# Side-chain swaps in a minibinder against Sphingomonas MraZ

The target is the MraZ protein of Sphingomonas.

Target sequence: MSNRDLFHGFSLQSVDDKGRVAIPADLRETLDGNSPAKQVLIARHPTLPCLVCYDAGWAQELNERLNNLARIAKAAGQVFDESAERRAMRAEKATYDANGRFVIPGFEKDRASIKRWAFFVGDGDTFQIWAPDVLVASDHDDEDLKERCRYYAAAKKVAL

Starting minibinder: SEAAQVELVREGVDLVPFYKRLLYDNLHRKAMKIAVALAEKYMETASEETRIKLEALKQEALQ

This is the structural model for those sequences.
Amino acid sequence: MSNRDLFHGFSLQSVDDKGRVAIPADLRETLDGNSPAKQVLIARHPTLPCLVCYDAGWAQELNERLNNLARIAKAAGQVFDESAERRAMRAEKATYDANGRFVIPGFEKDRASIKRWAFFVGDGDTFQIWAPDVLVASDHDDEDLKERCRYYAAAKKVAL
Amino acid sequence: SEAAQVELVREGVDLVPFYKRLLYDNLHRKAMKIAVALAEKYMETASEETRIKLEALKQEALQ
């Protein structure tokens, strides 16, 4: 669809005892604008130790684009290894409520080491959820993002 | 046909700009390489008129 809204914004959100967290308003508005389903798709990021999250409309778009690229690669006699992108499409669905709250799927929460705090990052077609301590300690070469994470953590008196 | 070949290369070239975001940076590079490879493959046996079109498409993918 040519009228897709993009995901923007940064937010540190608390995770409750049941693994529930609120999707920040800007990101939720994008989810609502891109799909009517009140669902977020949650998968492992293909290369970073975080979760990648998106609407069902993006999942359809990416699937079609990957299929097209694979067909074109075959015609070119080129090897196209799409395994990382396909692993990122192995998503669990979560329904969010009127306040944007959802339960982080337990397996994905554990893999990302998300405990009491979740750092949300809008990244265009998708958004990410990080454990803030994992982001800051990671080999990710985005120092601006780490600085933002430290800022939001300091504002909420969260030790990293 | 040569027209079908040009259309397929165009389709591959059009995939390149979709993958410029950080999450899909590797896919952007893969798509560029694939589109260029297809254009070059078809240029090997193409008429002069078609080779000119394929060269233009290859250059577009490399931008």
């Amino acid at each position: 669809m040519s009228n897709r809204d993009l995901f923007h914004g940064f937010s540190l959100q608390s995770v409750d005892d049941k693994g529930r967290v609120a999707i920040p308003a800007d990101l939720r508005e994008t989810l609502d604008g891109n799909s009517p389903a009140k669902q977020v798709l949650i998968a492992r990021h293909p290369t970073l130790p975080c979760l990648v999250c998106y609407d069902a409309g993006w999942a359809q778009e990416l699937n079609e684009r990957l299929n097209n690229l694979a067909r074109i690669a075959k015609a070119a006699g080129q090897v196209f290894d799409e395994s990382a992108e396909r692993r990122a499409m192995r998503a669990e669905k979560a329904t969010y409520d009127a306040n944007g709250r959802f339960v982080i799927p337990g397996f994905e929460k554990d893999r990302a080491s998300i405990k009491r705090w979740a750092f949300f990052v809008g990244d265009g077609d998708t958004f990410q959820i990080w454990a803030p301590d994992v982001l800051v300690a990671s080999d990710h070469d985005d120092e601006d993002l780490k600085e933002r994470c430290r800022y939001y953590a300091a504002a909420k008196k969260v030790a990293l | 046909s040569e027209a079908a070949q040009v259309e397929l290369v165009r389709e591959g070239v059009d995939l390149v700009p979709f993958y410029k975001r950080l999450l899909y940076d590797n896919l952007h590079r893969k798509a560029m390489k694939i589109a260029v490879a297809l254009a070059e493959k078809y240029m090997e046996t193409a008429s002069e008129e078609t080779r000119i079109k394929l060269e233009a498409l290859k250059q577009e993918a490399l931008q």

All structures and binding outcomes here are in silico predictions, with designs judged by a model's score for the interface.

## Step 1: L23R

L23R leaves predicted binding essentially unchanged, and the starting design remains the template, the best design so far. In the binder's loop, L23 rests against target H45, whereas arginine forms a salt bridge with target D123. The ion pair may simply offset the lost packing, although contacts of binder L8, L15 and L38 also change.

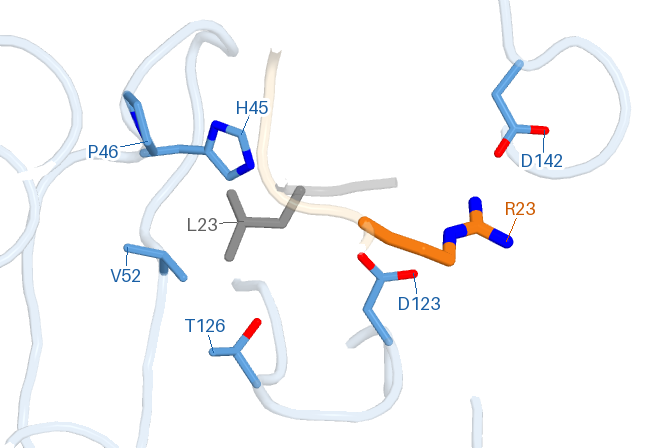
L23R near target H45, P46 and D123, with the old side chain in gray, the new one in orange and target residues in blue. Dashes in these pictures mark polar contacts in a single prediction; a bond that most other predictions lack is treated as absent in the text.

## Step 2: E44K

The score does not meaningfully separate E44K from the template, so the swap is dropped. Position 44 lies in the binder's second helix, and neither glutamate nor lysine engages the target consistently, which probably explains why reversing the charge matters so little.

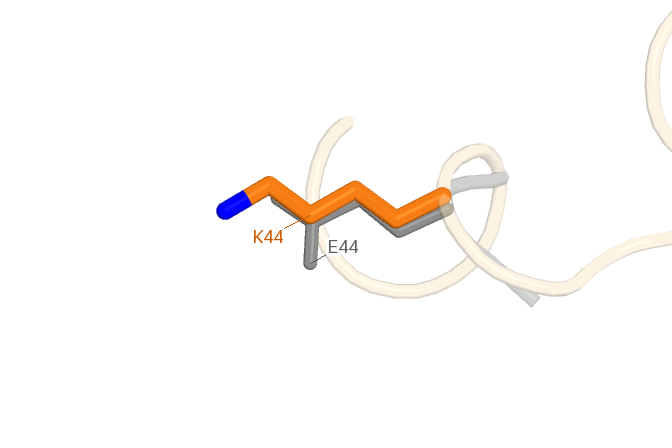
E44K, with no target residue near enough to be drawn.

## Step 3: L8K/L38W

L8K/L38W is predicted to destabilize the complex severely and is discarded. In the template, L8 of the first helix touches target I72, and L38 of the second lies against target A75 and A76. The variant cannot be placed reliably. A charge beside this nonpolar patch could be costly, as could a bulky indole against the alanines, but the effects cannot be separated.

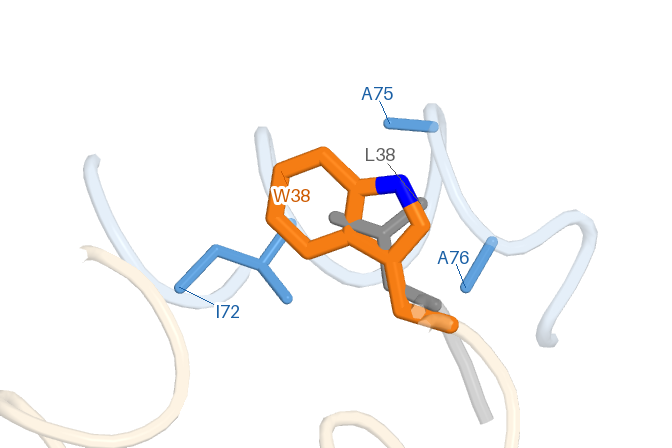
L38W beside target I72, A75 and A76.

## Step 4: L27Y

L27Y is far inferior by the score, and the template stands. L27, early in the binder's second helix, fits among target L66, F80 and E85. With tyrosine, the model finds no dependable binding arrangement. The site may accommodate a branched aliphatic side chain more easily than a longer, rigid ring with a polar tip.

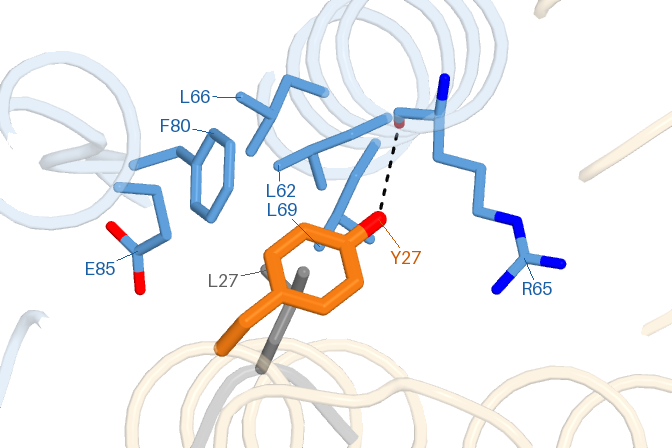
L27Y among target L62, L66, L69, F80 and E85.

## Step 5: I34W

The I34W variant is expected to be a much weaker binder and is set aside. From the second helix, I34 nestles into a hydrophobic cluster of target L69, I72, A73 and F80. The variant's docking is too uncertain to assign contacts, but tryptophan plausibly overfills a space that isoleucine already suits.

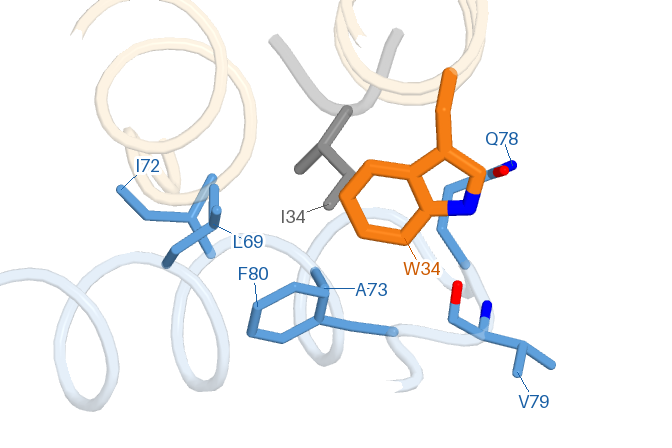
I34W near target L69, I72, A73 and F80, with the variant superimposed on the earlier design's pose.

## Step 6: Y24W

Y24W is predicted to strengthen binding and becomes the template. Y24, in the binder's loop, only grazes target T126. Tryptophan instead contacts target P46, W58, L62, E85 and A88. Its broad indole face probably buries a largely nonpolar surface that tyrosine leaves unused in the starting design.

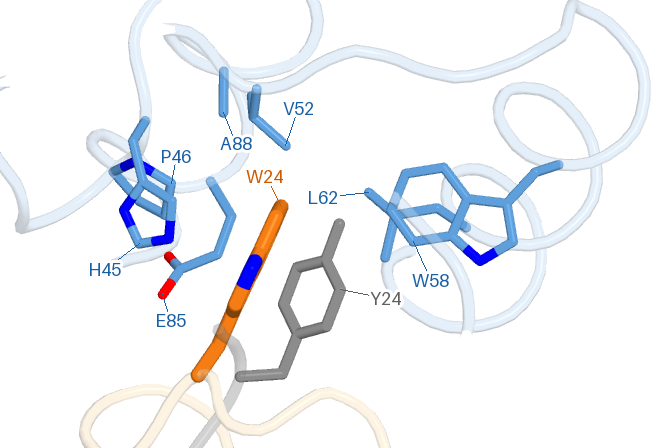
Y24W with target P46, W58, L62, E85 and A88.

## Step 7: R21K/W24D

Together, R21K and W24D are predicted to weaken binding, so the Y24W template is retained. R21, in the binder's first helix, forms a salt bridge with target D125, but lysine holds no lasting contact despite its identical charge. Aspartate gives up the tryptophan's packing and merely brushes target T47. Either loss could account for the result.

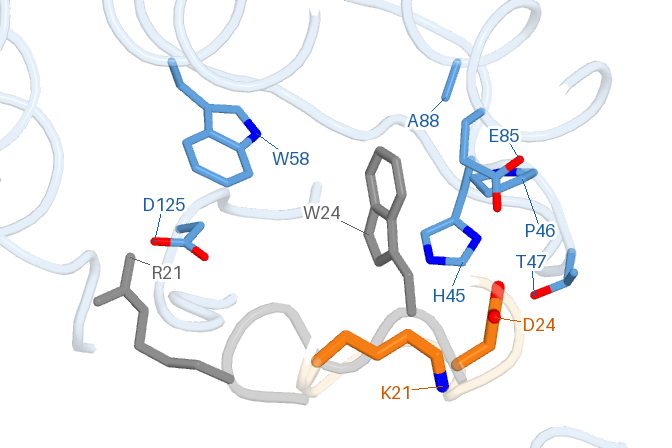
R21K/W24D near target P46, T47, W58, E85 and D125.

## Step 8: N26H/K30Q

N26H/K30Q is level with the template by the score and is not adopted. Both positions lie in the binder's second helix. N26 skims target T47, while histidine leans against target D81. Glutamine loses the salt bridge from K30 to target E85, but keeps the contact with target F80 and the hydrogen bond to the D81 backbone, and adds packing against D81. Binder K41 also loses touch with target A76. The salt bridge is either dispensable or compensated by the new contacts.

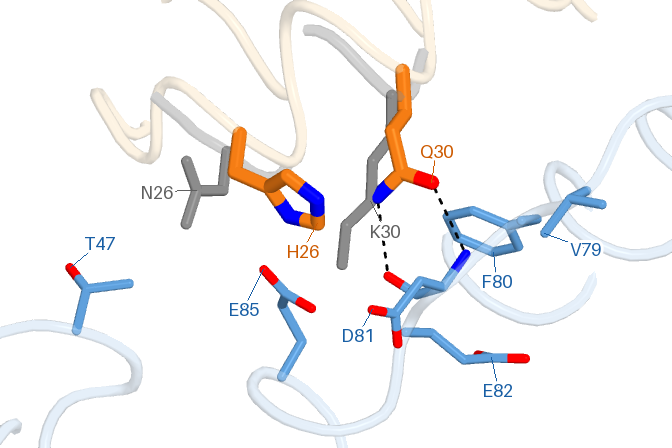
N26H/K30Q beside target T47, F80, D81 and E85.

## Step 9: R21K/W24N

R21K/W24N is expected to be a weaker binder than the template and is not kept. Lysine makes only glancing contact with target D125, and asparagine finds no stable partner in place of the tryptophan's packing. A new contact between binder L15 and target I72 does not make up the difference. Since neutral asparagine also fares poorly, the aspartate's charge is unlikely to be the whole explanation for step 7, though both variants share R21K.

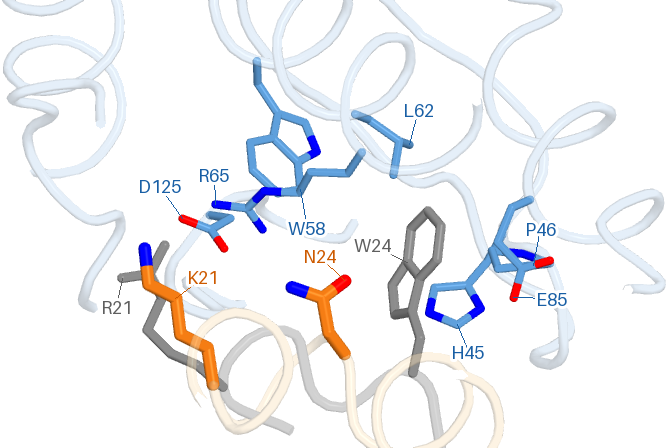
R21K/W24N near target P46, W58, L62, E85 and D125.

## Step 10: L22Y/Y42K

L22Y/Y42K is inferior by the score, leaving the template in place. At the end of the binder's first helix, L22 sits against target W58, whereas tyrosine only skirts target D123 and Q128. In the second helix, Y42K removes a marginal contact with target A75. Binder Y19 also leaves target L69, while binder L8 and L23 gain contacts with target I72 and H45, respectively. Lost packing against W58 is a plausible cause, but neither swap is tested alone.

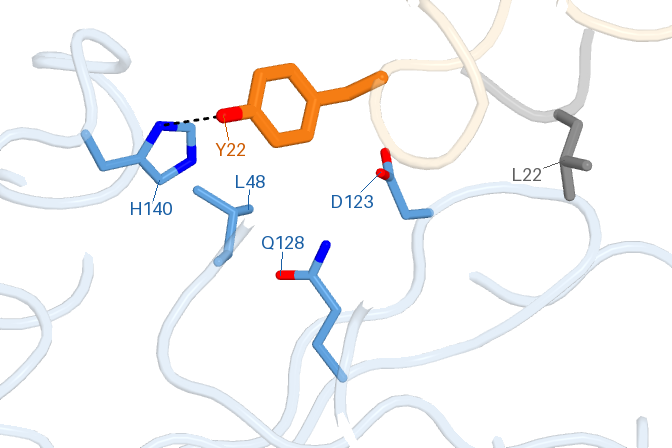
L22Y near target L48, D123, Q128 and H140, with the old binder superimposed on the new pose.

## Step 11: W24F

Alone, W24F is predicted to destabilize the complex, and tryptophan stays. Phenylalanine preserves the contacts with target P46, E85 and A88 but no longer reaches target W58 or L62. Binder L8 picks up target I72, and binder L23 picks up target V52, without rescuing the outcome. In this template, the larger ring system appears to cover the site better.

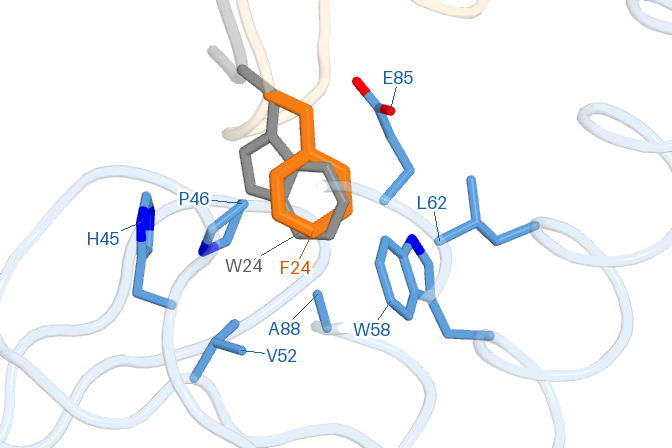
W24F with target P46, W58, L62, E85 and A88.

## Step 12: N26S

N26S has no appreciable effect on predicted binding and is not carried forward. Serine loses the asparagine's faint contact with target T47, while binder L8 and F18 gain contacts with target I72 and L62, respectively. Together with step 8, this suggests that position 26 is peripheral and tolerates different polar residues.

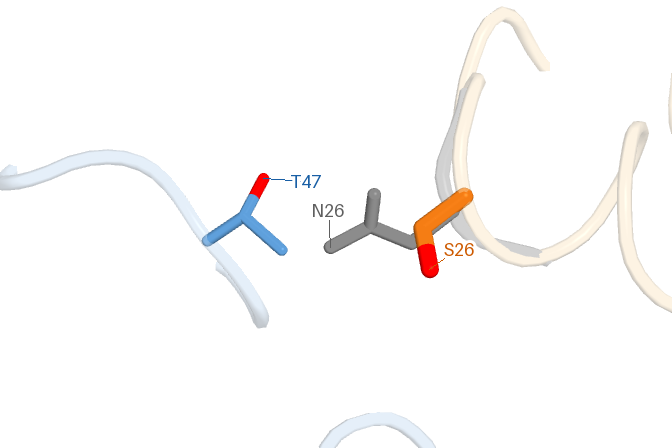
N26S beside target T47.

## Step 13: L22H/W24D

The L22H/W24D pair is predicted to weaken binding and is discarded. Histidine maintains the leucine's contact with target W58. Aspartate forfeits the indole's packing and brings its negative charge near that of target E85. Lost burial and repulsion make W24D the likelier cause, although a cost from the more polar histidine cannot be excluded.

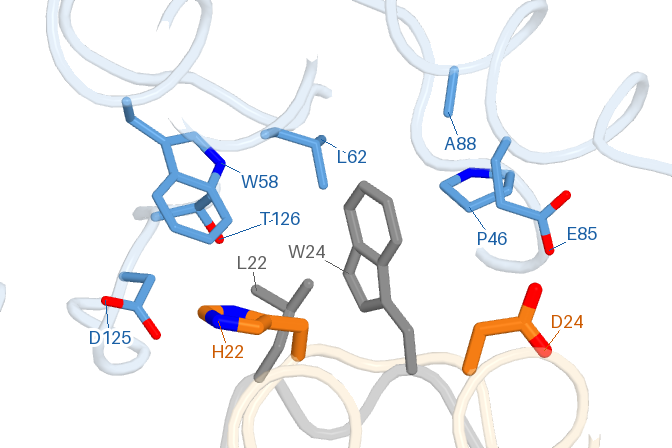
L22H/W24D near target P46, W58, L62 and E85.

## Step 14: W24Y/K30A

W24Y/K30A is far superior by the score and becomes the template. The restored tyrosine lies against target H45, P46 and M89, a different set of partners from the tryptophan's. Alanine keeps the contact with target F80 but gives up the lysine's salt bridge to target E85 and its hydrogen bond to the target D81 backbone.

The changes spread along the interface. The backbone of binder L22 gains a hydrogen bond to target H45, and binder L8 and F18 gain contacts with target I72 and L62, respectively. Binder Y19 and A31 part from target L69, and binder L27 from target L66.

Because W24Y undoes step 6, this variant differs from the start only by K30A, and it is far superior to the start as well. That comparison isolates the alanine's benefit. Removing the long side chain may let the binder settle differently and seat its loop better, since the same Y24 hardly engages the target when K30 is present. Glutamine, also fairly long, brings no such gain alongside N26H and W24 in step 8. Tryptophan at 24 with alanine at 30 is untested.

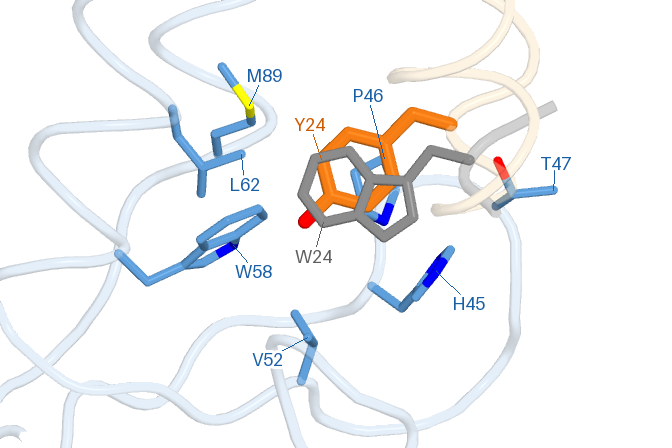
W24Y with target H45, P46, W58, L62 and M89.

## Step 15: Y24I

Y24I is predicted to destabilize the complex greatly, so tyrosine is retained. Isoleucine keeps none of the ring's contacts with target H45, P46 and M89, and the binder moves on the target. Backbone hydrogen bonds disappear from binder L22 to target H45 and from binder L23 and D25 to target T47, while binder A31 regains target L69. Hydrophobicity alone seems insufficient: a flat ring may hold the loop in position where a short, β-branched side chain cannot.

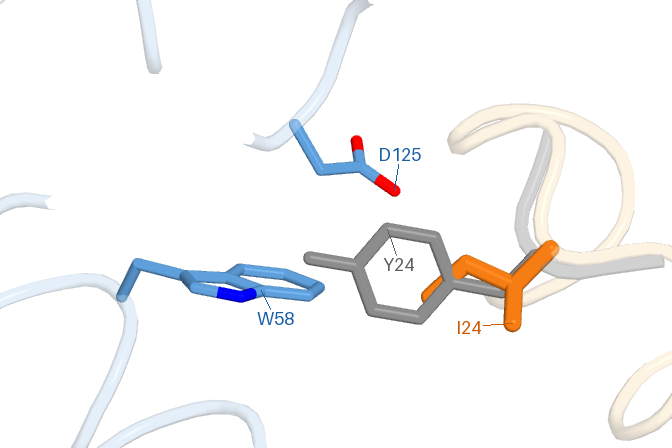
Y24I near target W58 and D125, with the old binder superimposed on the new pose.

## Step 16: Y19F/L38I

Though chemically conservative, Y19F/L38I is expected to be a far weaker binder and is dropped. In the template, Y19 of the first helix hydrogen-bonds to the backbone of target L66, and L38 covers target A75 and A76. The variant yields no trustworthy complex. Phenylalanine lacks the hydroxyl for that bond, and isoleucine branches closer to the helix backbone, which could spoil the fit. Either swap, or both, may be responsible.

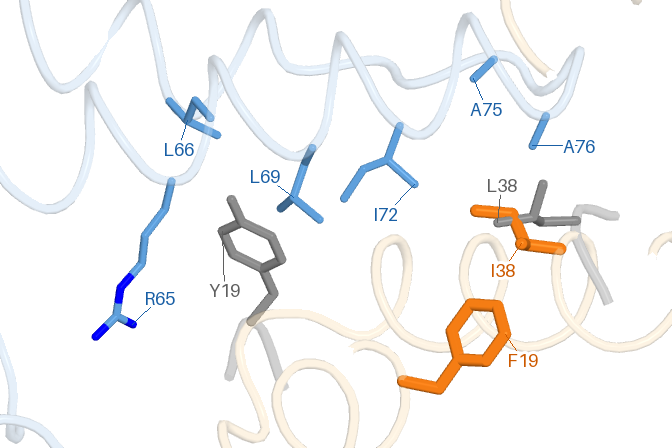
Y19F/L38I near target L66, L69, A75 and A76.

## Step 17: F18H/D25T

A large weakening of binding is predicted for F18H/D25T, and the template is unchanged. F18, in the binder's first helix, lies against target W58, L62 and R65. D25, at the start of the second helix, touches target T47 and hydrogen-bonds to it through the binder backbone. The variant's position is uncertain. Histidine may be too polar for the phenylalanine's site, and threonine may distort the start of the helix, but their contributions are unresolved.

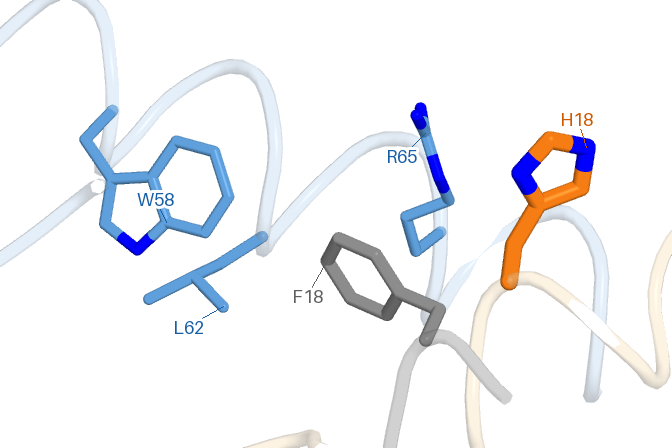
F18H beside target W58, L62 and R65, with the variant superimposed on the earlier design's pose.

## Final design

The best design is that of step 14, the starting sequence with K30A alone. It is expected to be a much stronger binder than the start, and its interface is modelled with confidence.

Final sequence: SEAAQVELVREGVDLVPFYKRLLYDNLHRAAMKIAVALAEKYMETASEETRIKLEALKQEALQ

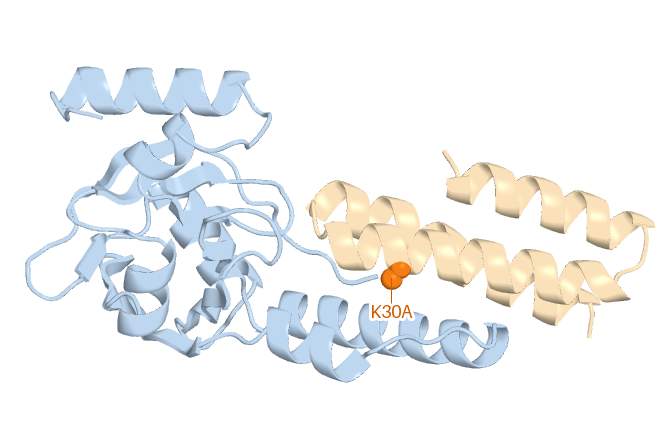
The final complex, with the target in pale blue, the binder in pale orange and the side chain that differs from the start as orange spheres.

## What the predictions favor against MraZ

The predictions favor closely fitted nonpolar side chains on both binder helices. L8, L15, L27, I34 and L38 cover the target surface running through L69, I72, A75, A76 and F80, while F18 and L22 meet target W58. Position 30, beside target F80, favors a small alanine over lysine, even at the cost of a salt bridge.

Binder position 24 favors an aromatic ring. Tryptophan outperforms tyrosine and phenylalanine when K30 is present, but the best design pairs tyrosine with A30. There, the backbone of binder residues 22, 23 and 25 hydrogen-bonds to target H45 and T47.

The best design also keeps salt bridges from binder E11 to target R71 and from binder R21 to target D125, and hydrogen bonds from binder Y19 and K41 to the backbone of target L66 and A75, respectively. None of these is tested alone. Binder positions 23, 26 and 44 tolerate the swaps tried.

The predictions argue against bulky aromatics at binder positions 27 and 34, and against isoleucine at 24. Paired swaps also suggest avoiding small polar or acidic residues at 24 and, less certainly, changes at 8, 18, 19, 21, 22, 25 and 38.